The target was a type II toxin-antitoxin system death-on-curing family toxin from an Acidimicrobiia bacterium.

Target sequence: MASRYLTVVEVLAIHQALVDEFGVVSGVRDMGALESAVFRPQTGYYDDPIAEAAALMESLIKNHPFFDGNKRVGLAAADIHLRMNGWYIVGDPRSIADNIIELIEERRLDQMTLDDLLRETTEER

Starting minibinder sequence: MYRLVDIKKIKYDGKKYIVLEMEDEDDDDDDDDDESPDQISPSKYYILDKNGKVIGKIYIFLIL

Predicted starting complex, target first:
């Protein structure tokens, strides 16, 4: 089945929810960067929803489309993408977040390392 | 049962959208005896265009 993809407006809504919950600075720093990140999973280059979610998360984190909250939006958007397509993160969310931070600190965060992380911690349902 | 918690507005590409935040009020339905360790009540958001048509629906589970 073809994947369902998040739209720009949906990612904006995710970010707004995180602004409200965590009091992060609101605002889009670079709309083009946001649009690029949102469309990357839809290029047909990625084989399954896990690969697509990894690409979405990498792009949201690295393209830095928002002034604040890009890591949180990245993970939330990836989780939502997975769930929309029948995949569910079953690992401990705190451990997953810590692994993402570790990848960033070690300068190893990319689509392939995120794919590995998500694939280890996600099940099809 | 879900209830409306908040209404937000988003502007994108010259268009306005309404975001309805919904909250699940009855997460204690009949699963009081169901001990699922991954039972998390999500935040539910409906995105409407200017005509009131639902164009998106998202559930947010992971807040870090």
């Amino acid at each position: 089945m073809a994947s369902r993809y998040l739209t720009v407006v949906e990612v904006l809504a995710i970010h707004q929810a995180l602004v409200d919950e965590f009091g992060v600075v609101s605002g889009v720093r670079d709309m083009g960067a946001l649009e690029s990140a949102v469309f990357r999973p839809q290029t047909g280059y990625y084989d399954d929803p896990i690969a697509e979610a990894a690409a979405l998360m990498e792009s949201l984190i690295k393209n830095h489309p928002f002034f604040d909250g890009n890591k949180r939006v990245g993970l939330a958007a990836a989780d939502i993408h997975l769930r929309m397509n029948g995949w569910y993160i079953v690992g401990d969310p705190r451990s997953i977040a810590d692994n993402i931070i570790e990848l960033i600190e070690e300068r190893r965060l990319d689509q392939m390392t995120l794919d590995d992380l998500l694939r280890e911690t996600t099940e099809e349902r | 049962m879900y209830r409306l918690v908040d209404i937000k507005k988003i502007k994108y590409d010259g268009k306005k959208y309404i975001v309805l935040e919904m909250e699940d009020e009855d997460d204690d339905d009949d699963d009081d005896d169901d001990e699922s360790p991954d039972q998390i009540s999500p935040s539910k958001y409906y995105i409407l265009d200017k005509n009131g048509k639902v164009i998106g629906k998202i559930y947010i589970f992971l807040i870090l």

All structures and binding outcomes here were computed, and none was checked by experiment.

## Mutant 1: I58L

Binder I58, on strand 4, packed against target E10, A13 and I14. The I58L variant lost much of its predicted affinity relative to the reference (the best design so far, here the starting one). It could not be placed confidently on the target. Leucine is as large as isoleucine but branches farther from the backbone, so shape probably mattered.

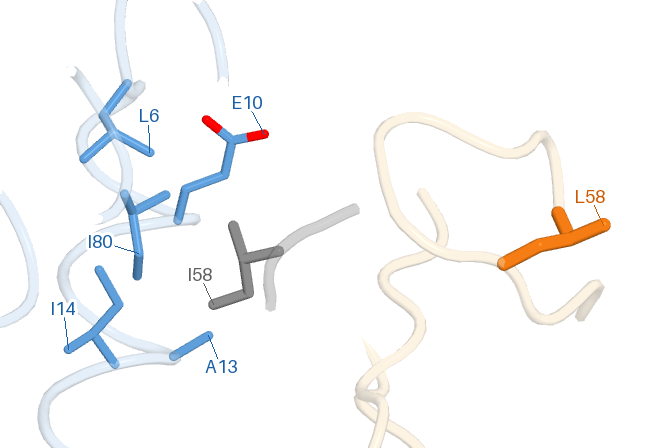
I58L laid onto the earlier pose, with the old side chain gray, the new one orange, and target L6, E10, A13, I14 and I80 blue. Throughout, dashed lines are the polar contacts of just the one model drawn; the description keeps to bonds found in a majority of the models.

## Mutant 2: F61I

Binder F61, in the C-terminal loop, rested against target R83. With F61I in the binder, predicted affinity fell steeply. No reliable binding mode emerged. An aromatic ring can stack on arginine's flat, charged group, an interaction that isoleucine may have forfeited.

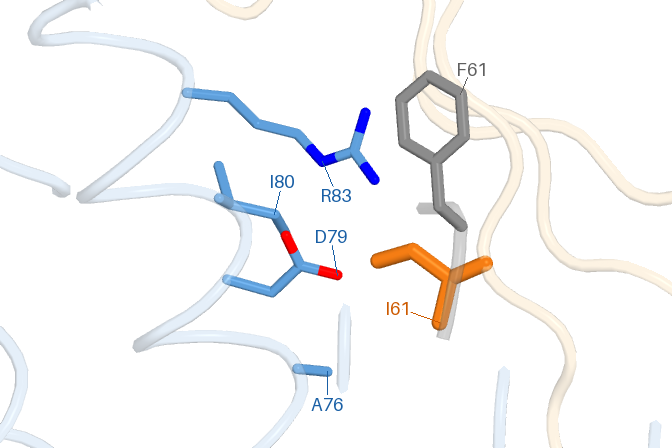
F61I with target A76, D79, I80 and R83.

## Mutant 3: F61E

The same ring beside target R83 was replaced by glutamate. The binder with F61E was predicted to underperform the reference by far, and its placement was uncertain. Although glutamate can pair with arginine, opposite charge apparently could not substitute for the ring.

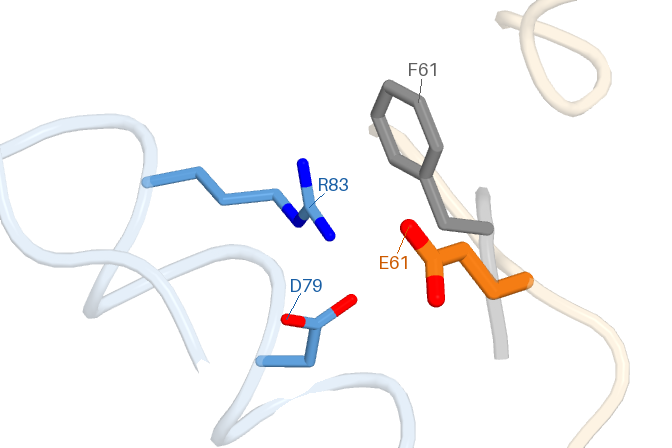
F61E laid onto the earlier pose, with target D79 and R83.

## Mutant 4: I55V

Binder I55, on strand 4, only grazed target E10. The I55V variant gained predicted affinity and became the reference. V55 made no lasting target contact, but binder K57 acquired a backbone hydrogen bond to E10. The smaller side chain may have let the strand settle more favorably.

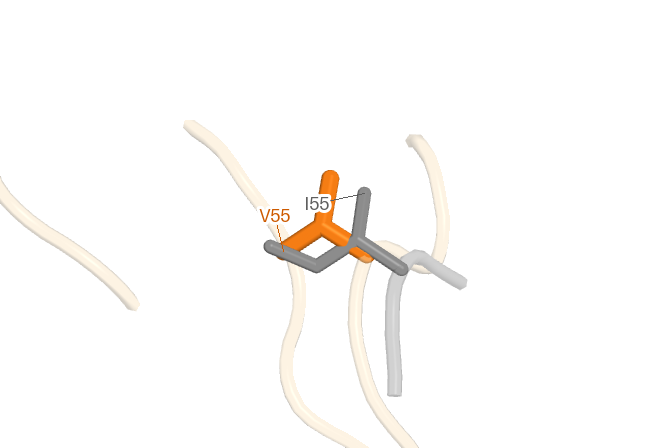
I55V, with no target residue near enough to be drawn.

## Mutant 5: D13R/L62F

Of these binder loop residues, D13 had no stable target contact, while L62 lay against target D79 and P93. When D13R/L62F was introduced, predicted affinity rose, and both edits were carried forward. R13 formed a salt bridge with target E35, whereas F62 held no consistent contact. The new charge pair was the likelier cause, although neither edit was tested alone.

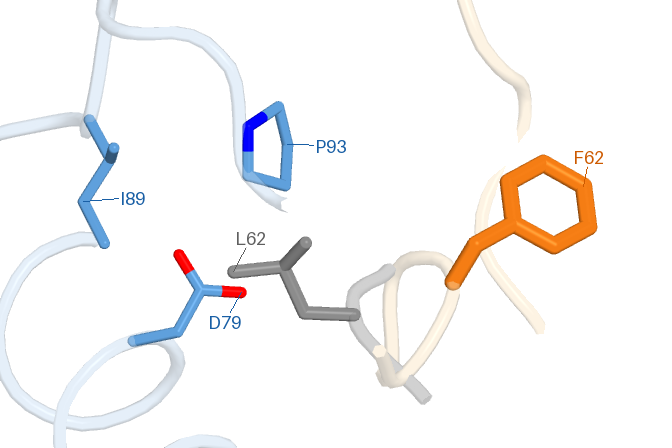
L62F with target D79, I89 and P93.

## Mutant 6: S43V/F61L

Binder S43, on strand 3, made no regular target contact, and F61 leaned on target R83. The binder with S43V/F61L was predicted to bind less well than the reference. V43 remained unengaged and L61 merely brushed target D79 and R83, though binder I10 gained packing against target A13. Losing the ring was a plausible cause, but a cost from S43V could not be excluded.

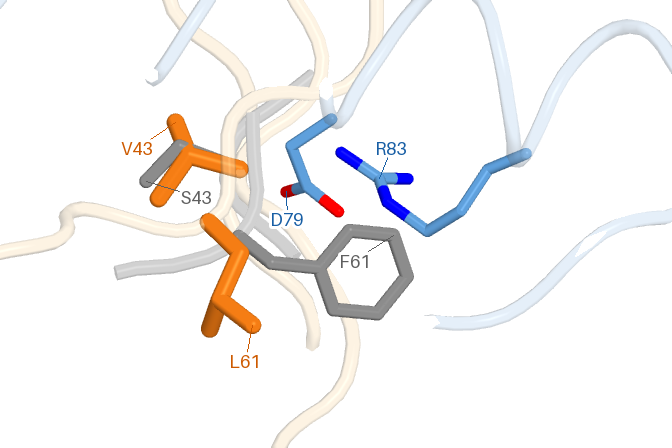
F61L and S43V with target D79 and R83.

## Mutant 7: F61L/I63V

In the binder's terminal loop, F61 met target R83, and I63 packed against target L18 and F22. The F61L/I63V variant lost predicted affinity. L61 still touched R83, but V63 lost its hydrophobic partners. Binder Y59 gained packing and a backbone hydrogen bond with R83, and binder I10 reached target A13. These additions seemingly could not offset the two smaller side chains.

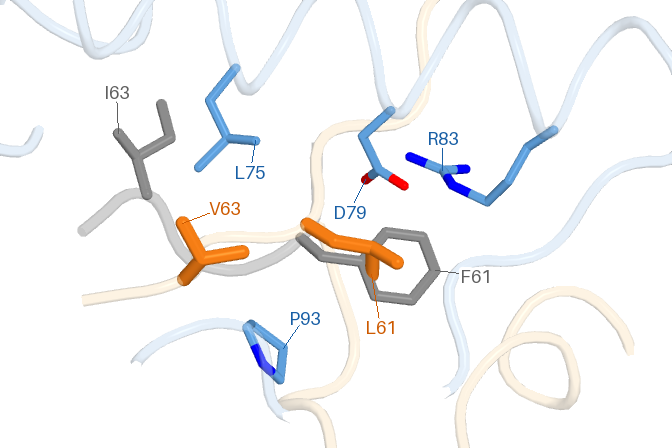
I63V and F61L, with the old binder laid onto the new pose, beside target L75, D79, R83 and P93.

## Mutant 8: F61D

Aspartate replaced the binder ring that lay against target R83. With F61D in place, predicted affinity fell. D61 made only glancing contact with target D79 and R83 and formed no salt bridge. Every acidic or aliphatic replacement tried had now accompanied a loss, suggesting that this position relied on a broad aromatic face.

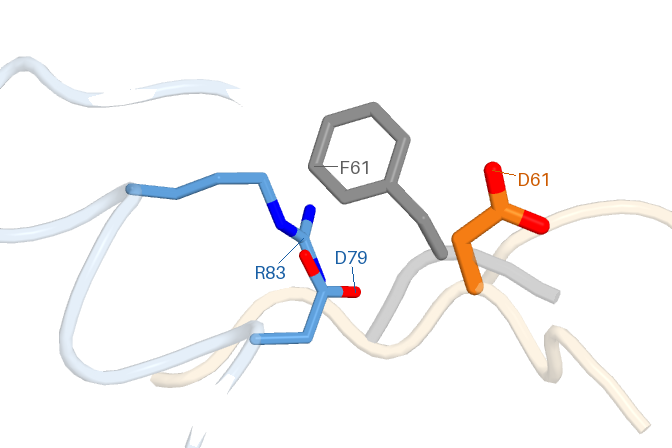
F61D with target D79 and R83.

## Mutant 9: K8N

Binder K8, on strand 1, packed against target Q16 and formed a salt bridge with target D20. The binder with K8N trailed far behind the reference in predicted affinity, and no dependable complex was obtained. Being short and neutral, asparagine probably supplied neither the reach nor the attraction of lysine.

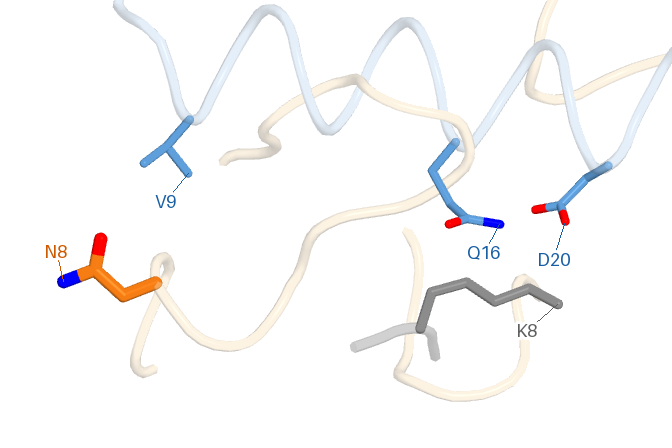
K8N laid onto the earlier pose, with target V9, Q16 and D20.

## Mutant 10: Y45V/G56R

Binder Y45, on strand 3, covered target A17, while G56, on strand 4, scarcely reached target E10. The Y45V/G56R variant suffered a large loss of predicted affinity.

V45 only skimmed target A13 and A17. R56 packed and formed a salt bridge with E10, but also approached the positive target R4. Binder K57 lost its backbone hydrogen bond, and binder Y12 lost contact with target L12. Binder I10 and E21 gained packing on target A13 and A17, respectively, with that glutamate near the negative target D20. Lost contacts and repulsion may together have outweighed the new salt bridge.

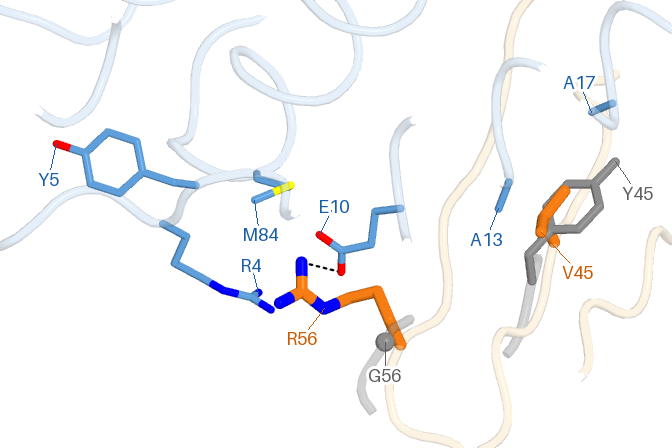
G56R and Y45V with target R4, Y5, E10, A13, A17 and M84.

## Mutant 11: K8R/I47F

Binder K8 engaged target Q16 and D20, and I47, on strand 3, sat against target V9, E10 and A13. When K8R/I47F was introduced, predicted affinity dropped sharply, leaving no trustworthy arrangement to inspect. Phenylalanine may have crowded the target helix, although arginine's different shape could also have hurt despite its preserved charge.

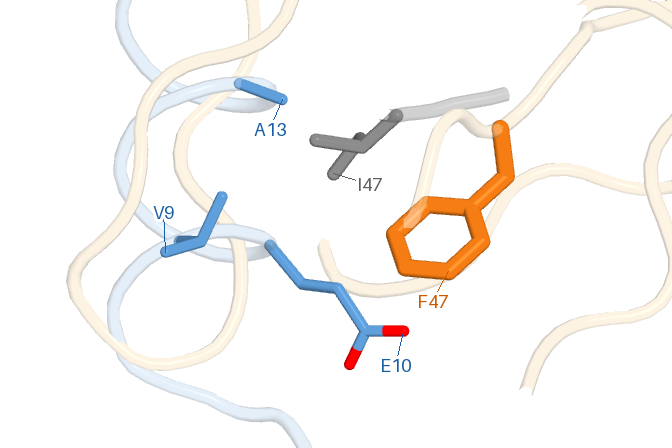
I47F laid onto the earlier pose, with target V9, E10 and A13.

## Mutant 12: D38Y/I60V

Binder loop residue D38 had no settled target partner, and I60, on strand 4, touched target I14. The binder with D38Y/I60V roughly matched the reference in predicted affinity and was not kept. Y38 packed against target G91, D92 and P93, while V60 left I14 and just grazed target I80. A gain and a loss may have cancelled, or both edits may have mattered little.

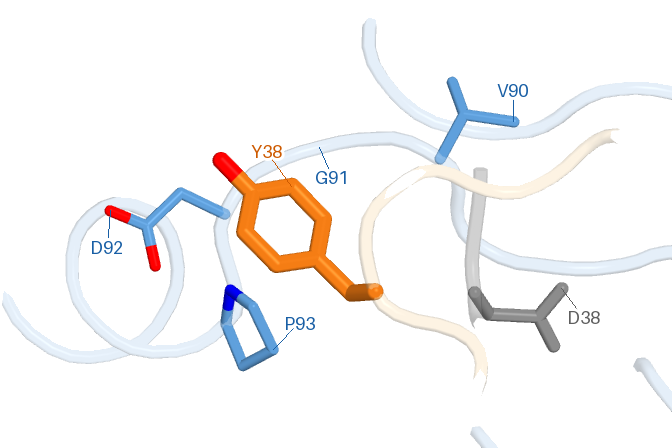
D38Y, with the old binder laid onto the new pose, beside target V90, G91, D92 and P93.

## Mutant 13: K57L

Binder K57, on strand 4, made a backbone hydrogen bond to target E10. The K57L variant lost a great deal of predicted affinity and could not be positioned reliably. Leucine offers the same backbone groups, so that contact did not explain the result. Lysine's charge may have helped near the acidic E10.

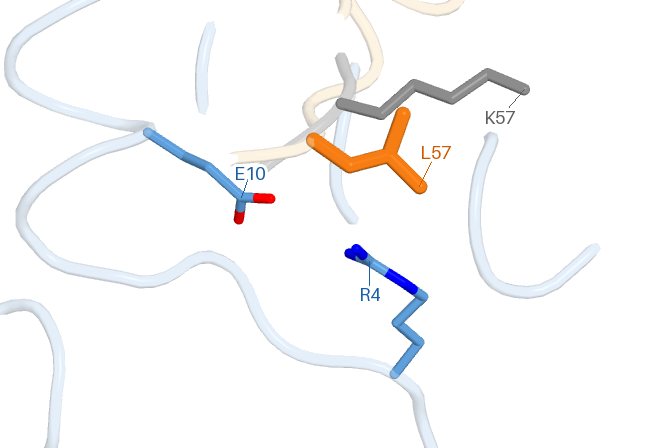
K57L with target R4 and E10.

## Mutant 14: Y12L/Y45I

Binder Y12, on strand 1, packed against target V8, V9, L12, M31 and E35 and hydrogen-bonded to E35. Binder Y45 covered target A17. With Y12L/Y45I in the binder, predicted affinity plunged, and no convincing complex formed. Leucine lacked the ring and hydroxyl that probably supported Y12's broad contacts, but the effects of the two edits could not be separated.

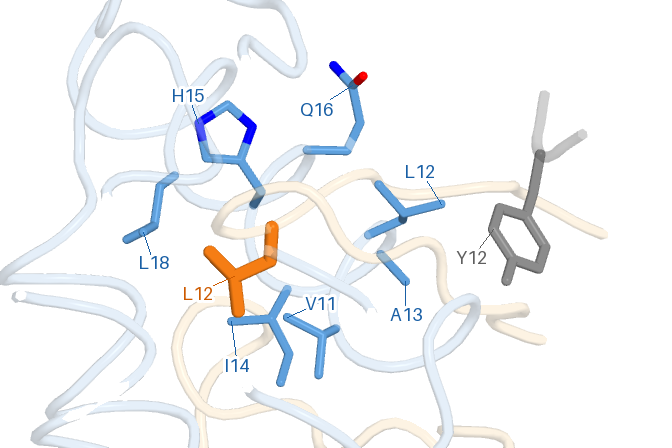
Y12L laid onto the earlier pose, with target V11, L12, A13, I14, H15, Q16 and L18.

## Mutant 15: Y17M/L64V

Binder Y17, on strand 2, rested on target V9, and the terminal L64 touched target P93. The binder with Y17M/L64V was predicted to bind far more weakly than the reference. Its orientation was unresolved. Trading a rigid ring for a flexible chain, shortening the last side chain, or both could have weakened packing.

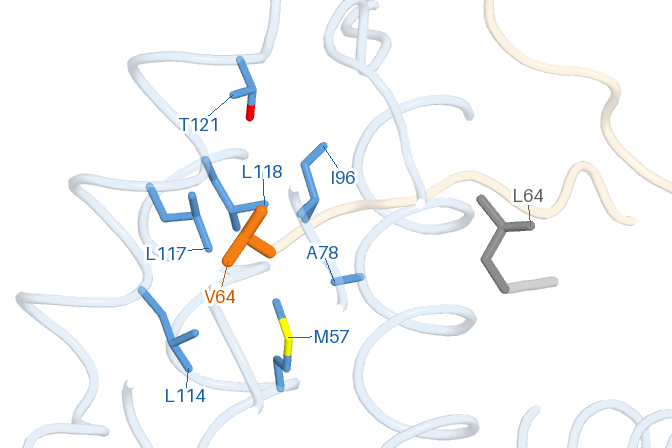
L64V laid onto the earlier pose, with target M57, A78, I96, L114, L117, L118 and T121.

## Mutant 16: R13S/D38E

Binder R13 formed a salt bridge with target E35, while D38 had no persistent target contact. The R13S/D38E variant lost predicted affinity heavily, and its contacts could not be assigned with confidence. Serine could not preserve the charge pair, which supported a role for R13, although D38E may have contributed.

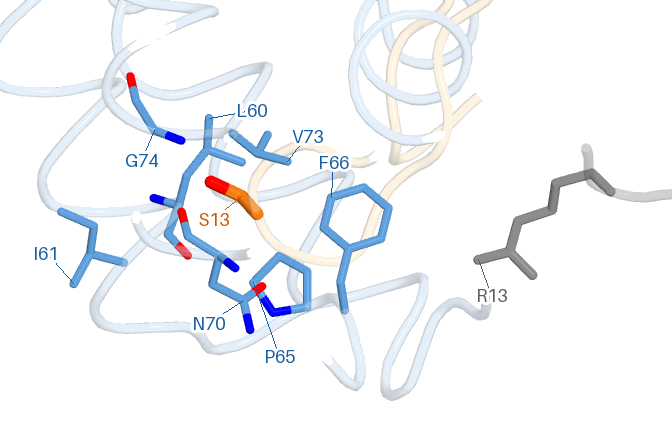
R13S laid onto the earlier pose, with target L60, I61, P65, F66, N70, V73 and G74.

## Mutant 17: E21K/S43V

Neither binder E21, on strand 2, nor S43, on strand 3, consistently touched the target. When E21K/S43V was introduced, predicted affinity rose, and both edits were kept. Binder K21 formed a salt bridge with target E21, while V43 remained unengaged. Binder L64 gained a backbone hydrogen bond to target R72, and binder I60 lost its packing on target I14. Reversing the charge opposite an acidic patch was the likeliest explanation, though S43V might have helped indirectly, since valine favors strands.

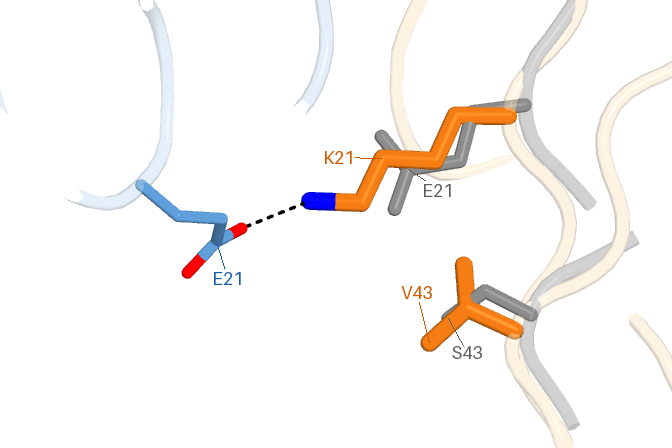
Binder edits E21K and S43V with target E21.

## The final design

Mutant 17 was the best design overall. It carried D13R/E21K/S43V/I55V/L62F, had a confidently modelled interface, and was predicted to bind far better than the starting design.

Final sequence: MYRLVDIKKIKYRGKKYIVLKMEDEDDDDDDDDDESPDQISPVKYYILDKNGKVVGKIYIFFIL

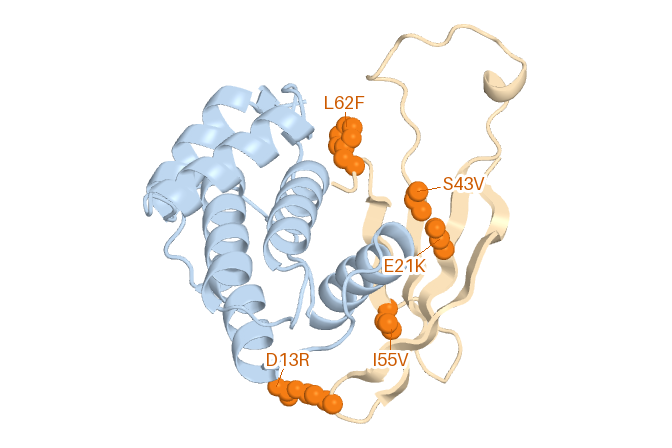
The final complex, with the target pale blue, the binder pale orange, and side chains that differ from the start as orange spheres.

## What the predictions favored

The predictions favored close packing along the target helix bearing V9, A13, I14 and A17. The binder supplied it through β-branched I10, V19, I47 and I58 and through tyrosines at 12, 17 and 45, with Y12 also hydrogen-bonding to target E35. In the terminal loop, the favored arrangement placed aromatic F61 against target R83, hydrophobic I63 against target L18 and F22, and F62 and L64 against target P93.

Around this core, the predictions favored long, positive binder side chains at 8, 13 and 21, facing target D20, E35 and E21, respectively. They also preferred valine to isoleucine at binder position 55, and lysine to leucine at 57.

The clearest changes to avoid were altering the branching of I58, removing the F61 ring, and replacing K8 or K57 with the neutral residues tried. Paired edits gave less certain warnings against removing the binder's interface tyrosines or R13, shortening I63 or L64, enlarging I47, and putting arginine at 56, close to target R4.